User: How can a small helical binder grip a surface of strands and loops where greasy side chains sit among charged groups and exposed backbone? The target is a DUF3168 domain-containing protein from Lachnospiraceae.

Target sequence: MIDKRMDILVRMQKDLKTVCNNISLAYIPNPEEFPYIWINQTENPVAVVDMDNQECAVKPVIELHIQYQGNPEDGFRIAGEVDNTMRNMFFNRIQGWKQPAEINDSSILSLTAVYSRIIADGDYI

Starting binder, 66 residues: SKKEKKRALKEYKKAAKKYQKSLKKVLAEIRKNGRSPNVDKAIQKLQKIQSDFLRAKRRLRRALAQ

Reply: It has to cover the greasy parts while leaving the polar groups with partners or access to water. The structures and binding effects described here all come from prediction, not measurement.

User: Which better describes the binder's Arg31Glu mutant, in the first helix: predicted stronger than the starting design, or weaker?

Reply: Weaker. Arg31 forms a salt bridge with target Asp123 and a hydrogen bond to the backbone of target Asp121. Glutamate would probably repel these acids, and the mutant has no reliable docked position.

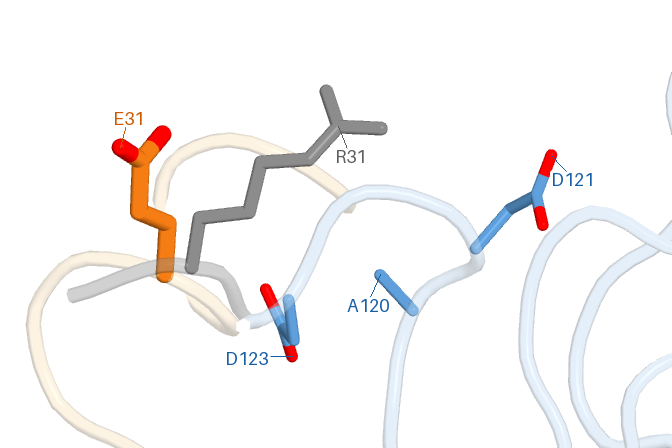
Arg31Glu near target Asp121 and Asp123, with the old side chain gray, the new one orange and target residues blue. Only one of the repeated predictions is pictured each time, with dashes for its possible hydrogen bonds; the description keeps to bonds found in a majority of the models.

User: Is Ala16Val with Ile30Phe predicted to bind more poorly than the starting design?

Reply: Yes, far more poorly. In the first helix, Ala16 grazes target Met51, while Ile30 rests on target Ile118, Ile119 and Ala120. The mutant cannot be placed with confidence. Crowding is plausible, but either replacement could be responsible.

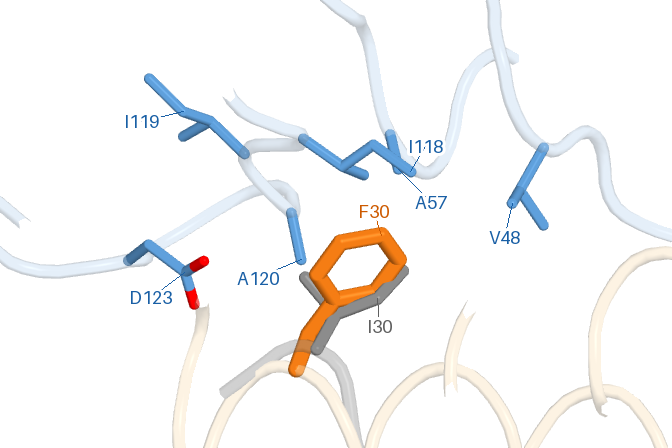
Ile30Phe, overlaid on the earlier pose, near target Ile118, Ile119 and Ala120.

User: Is Tyr19Phe, in the same helix, predicted to be stronger or weaker?

Reply: Weaker. Phenylalanine still lies against target Asp50 and Met51, but loses tyrosine's hydrogen bonds to the backbone of target Val49 and Asp50. The hydroxyl appears to matter.

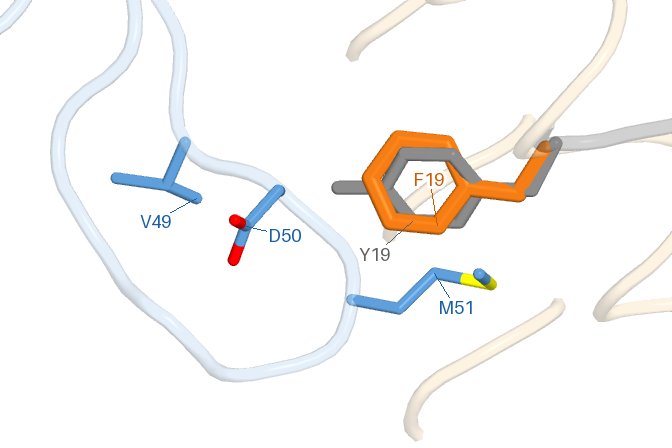
Tyr19Phe beside target Val49, Asp50 and Met51.

User: Predict which way Arg35Asn with Gln50Arg shifts affinity.

Reply: Sharply upward in the prediction, making this the current lead. In the binder's loop, Arg35 sits near the like charge of target Arg87; neutral Asn35 instead hydrogen-bonds to the backbone of target Phe90. In the second helix, Gln50 only brushes target Val49, whereas Arg50 packs against it and hydrogen-bonds to target Asn53 and the Asp50 backbone.

Binder Gly34 also gains a backbone hydrogen bond with target Ile118, while Arg31 loses its bond to Asp121. Less repulsion and new polar contacts could both help, so neither replacement gets sole credit.

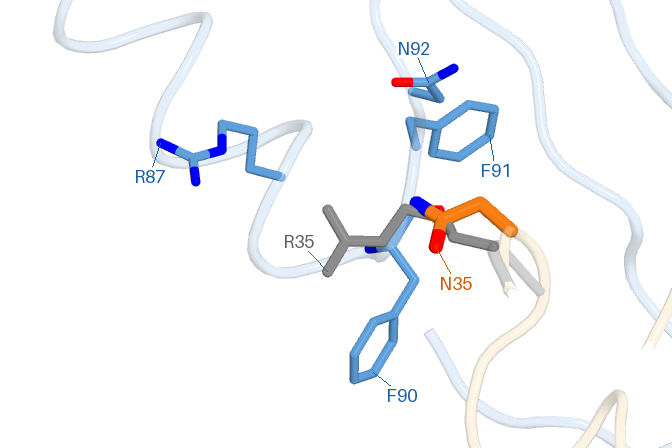
Arg35Asn near target Arg87, Phe90 and Asn92.

User: Which describes Gln20His with Asn35Lys: modelled as stronger than the current lead, or weaker?

Reply: Weaker. In the first helix, His20 barely reaches target Met51, which Gln20 packs against. Lys35 gives up asparagine's contacts with target Phe90 and Asn92, and Gly34's backbone bond disappears. Restoring positive charge to the loop may hurt, though the two effects cannot be separated.

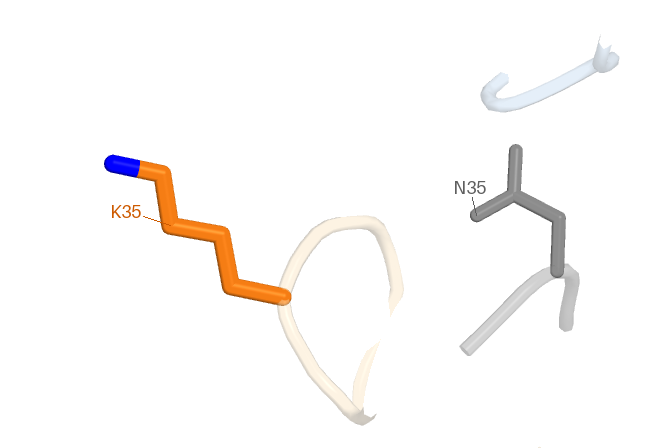
Asn35Lys, with the old binder overlaid on the new pose and no target residue close enough to draw.

User: Is Lys57Ile, in the second helix, expected to be a poorer binder?

Reply: Yes, poorer. Lysine just skims target Met51, and isoleucine makes no lasting contact. So small a change in contacts does not really explain the drop.

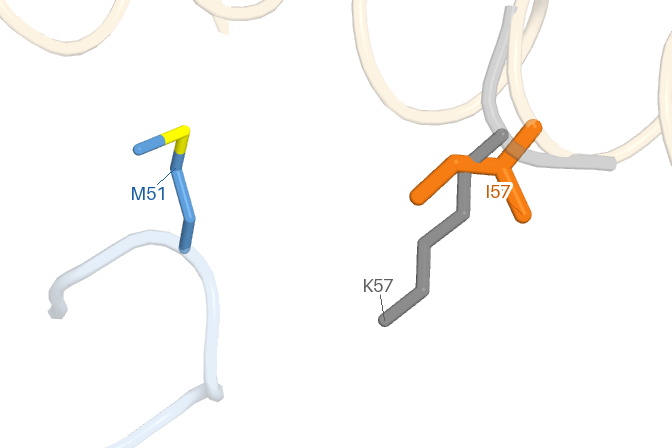
Lys57Ile near target Met51.

User: Does Phe53Ile, also in the second helix, come out stronger or weaker?

Reply: Much weaker, by prediction. Both side chains touch target Met51, but binder Tyr19 loses its bond to the target Asp50 backbone and binder Val26 leaves target Val48, despite some gains elsewhere. The broad ring may hold the binder in a position that suits those contacts.

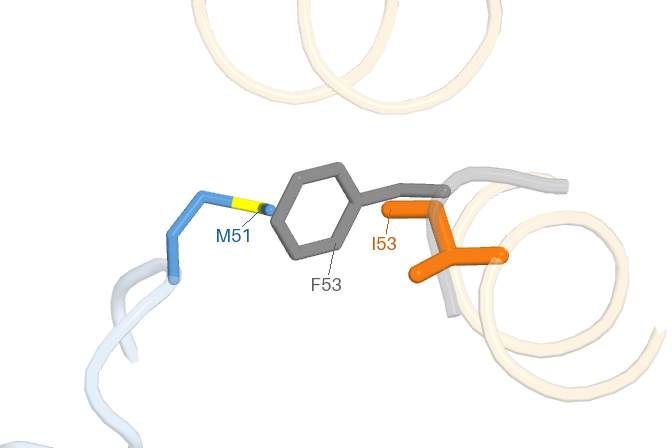
Phe53Ile against target Met51.

User: Which way should Tyr19Leu move affinity?

Reply: Steeply downward, in the model. Leucine keeps contact with target Met51 but loses both backbone hydrogen bonds and the packing on target Asp50. Together with Tyr19Phe, this suggests that ring and hydroxyl each contribute.

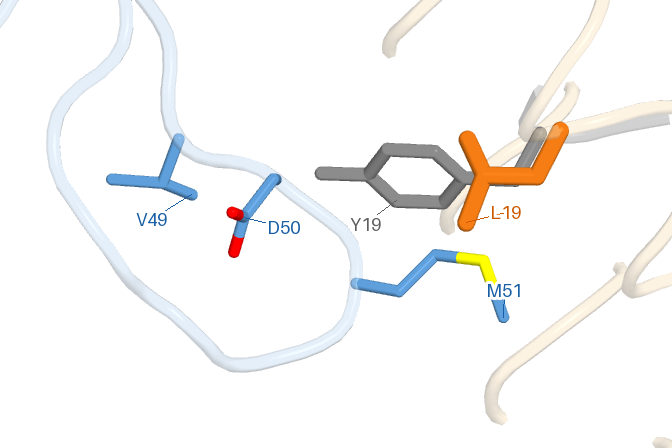
Tyr19Leu beside target Val49, Asp50 and Met51.

User: Is Arg50Trp better described as a stronger or a weaker predicted binder?

Reply: A far weaker one. Tryptophan lies against target Val49, Met51 and Asn53, but makes neither of arginine's hydrogen bonds. Binder Tyr19, Leu23 and Val26 lose contacts too. A rigid, bulky ring seems a poor substitute for a flexible hydrogen-bond donor here.

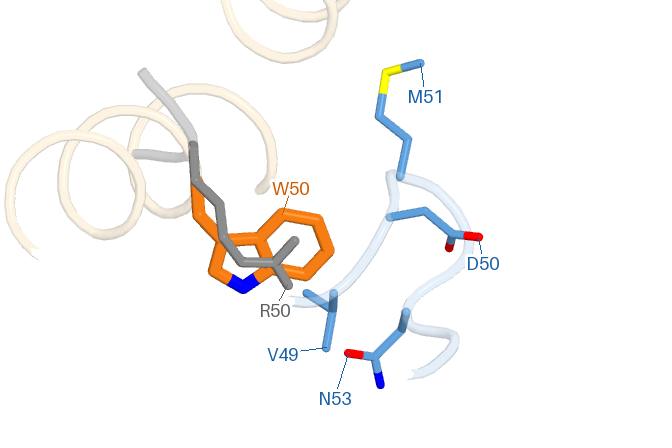
Arg50Trp among target Val49, Asp50, Met51 and Asn53.

User: Is Val26Glu with Leu46Val computed to bind more poorly than the current lead?

Reply: Yes, by a wide margin. Val26, in the first helix, packs against target Val48, while glutamate finds no steady partner. Position 46, in the second helix, only grazes Val48 either way. A charge facing that greasy side chain is a likely cost, but the pair leaves this unproven.

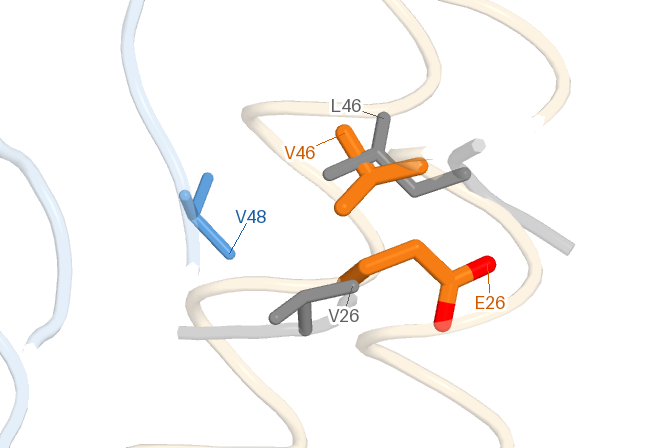
Val26Glu and Leu46Val around target Val48.

User: Is Phe53Leu expected to be stronger or weaker?

Reply: Much weaker. Leucine still meets target Met51, yet Tyr19 again loses its bond to the Asp50 backbone, and binder Leu23 leaves target Cys56. As with isoleucine, being hydrophobic seems insufficient without the ring's size and shape.

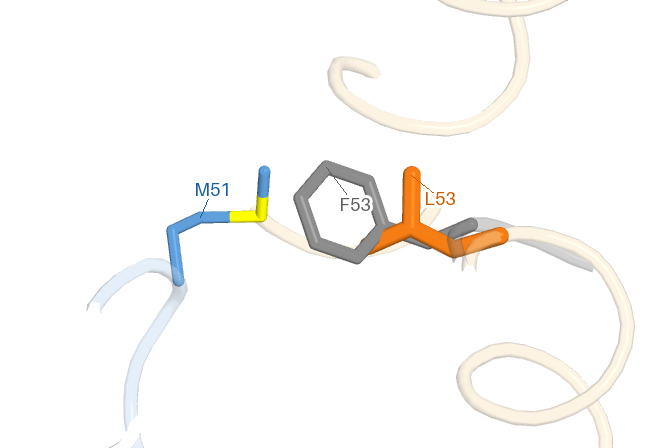
Phe53Leu against target Met51.

User: Predict the direction for Gly34Pro, in the loop.

Reply: Upward; affinity likely rises, and this becomes the current lead. Glycine's backbone bond with target Ile118 gives way to proline packing against target Phe90 and Arg117. Binder Ile30 loses target Ile119, and binder Asn33 leaves Phe90. The new packing, perhaps with a stiffer loop, apparently outweighs these losses.

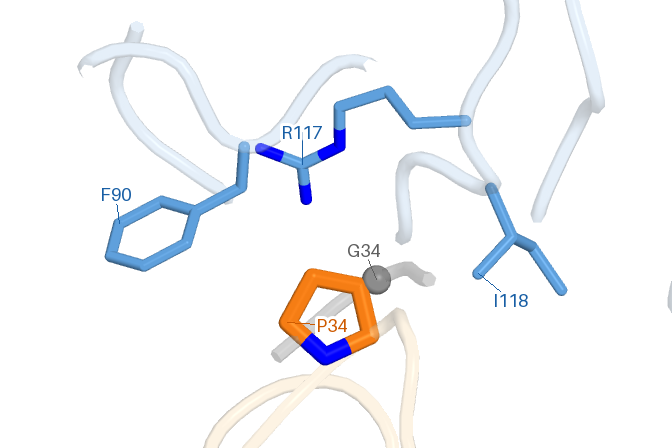
Gly34Pro near target Phe90, Arg117 and Ile118.

User: Which fits Val39Ala with Phe53Leu: predicted stronger than this lead, or weaker?

Reply: Far weaker. Val39, in the second helix, touches target Ile118, and alanine loses that contact. Leu53 stays on Met51, but Tyr19's bond to Asp50 goes again. Phe53Leu alone is already costly in the previous lead, so Val39Ala's share is unclear.

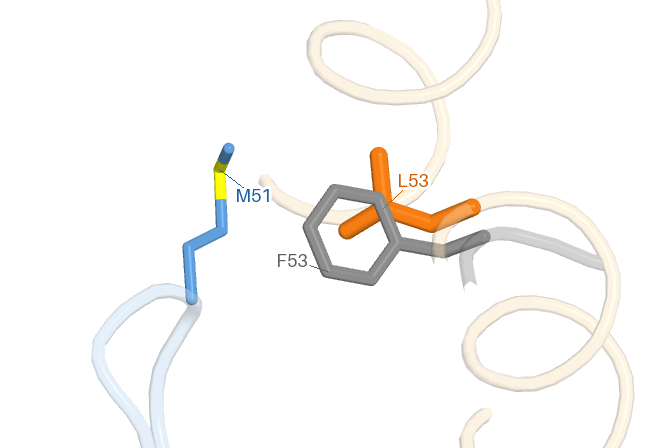
Phe53Leu against target Met51 in the double mutant.

User: Is Leu23Phe, in the first helix, modelled as a poorer binder?

Reply: Yes, poorer. Leucine contacts target Asp50 and Cys56, and phenylalanine adds target Val48 and Val49. However, Tyr19 loses its bond to the Asp50 backbone. The larger ring may gain packing by disturbing its neighbour.

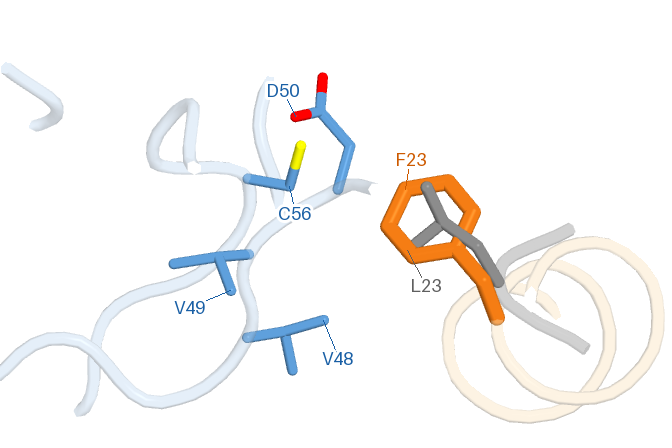
Leu23Phe among target Val48, Val49, Asp50 and Cys56.

User: Is Ile30Trp predicted stronger or weaker?

Reply: Much weaker. Isoleucine fits against target Ile118 and Ala120, while tryptophan leaves no dependable binding arrangement. The earlier mutant carrying Phe30 behaves likewise, suggesting little room for an aromatic ring.

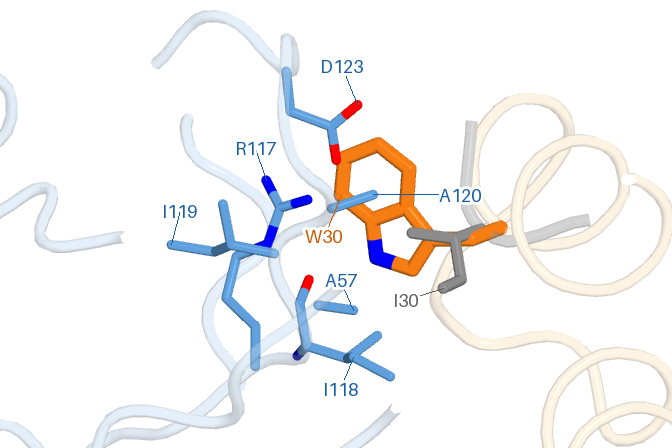
Ile30Trp, overlaid on the earlier pose, near target Ile118, Ile119 and Ala120.

User: Which way is Ile43Gln, in the second helix, expected to shift affinity?

Reply: Neither way; affinity is likely about unchanged. Packing on target Val48 is exchanged for a hydrogen bond to the backbone of target Ala47, apparently an even trade. The current lead keeps Ile43.

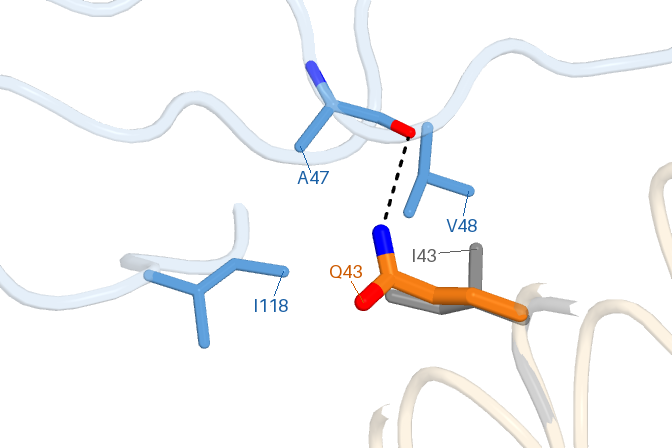
Ile43Gln near target Ala47, Val48 and Ile118.

User: Which design is best overall?

Reply: The one carrying Gly34Pro, Arg35Asn and Gln50Arg. It is predicted to bind far better than the start, with a confidently modelled interface.

Final sequence: SKKEKKRALKEYKKAAKKYQKSLKKVLAEIRKNPNSPNVDKAIQKLQKIRSDFLRAKRRLRRALAQ

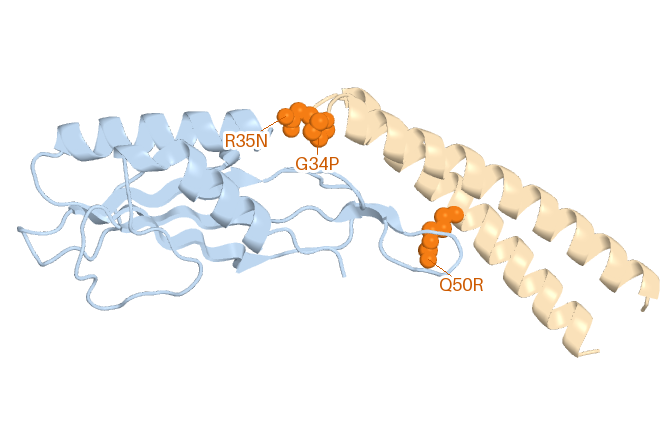
The final complex, with the target pale blue, the binder pale orange and side chains that differ from the start as orange spheres.

User: What does this target want from a binder?

Reply: Around target Val49 to Asn53, the predictions favor binder Tyr19 for its ring and hydroxyl, phenylalanine at 53 against Met51, and a long hydrogen-bond donor, arginine, at 50. They favor modest aliphatic side chains at binder 23 and 30 and, less certainly, at 26 and 39, covering target Cys56, Val48 and Ile118. In the loop, they favor Pro34 and neutral Asn35 beside target Phe90, though the evidence for Asn35 comes from paired replacements. Position 43 accepts isoleucine or glutamine.

They disfavor an acid at binder 31, aromatic rings at 23, 30 and 50, aliphatic substitutes at 19 and 53, isoleucine at 57, and possibly positive charge at 35. Added packing is suspect when it costs Tyr19 its hold on the target backbone.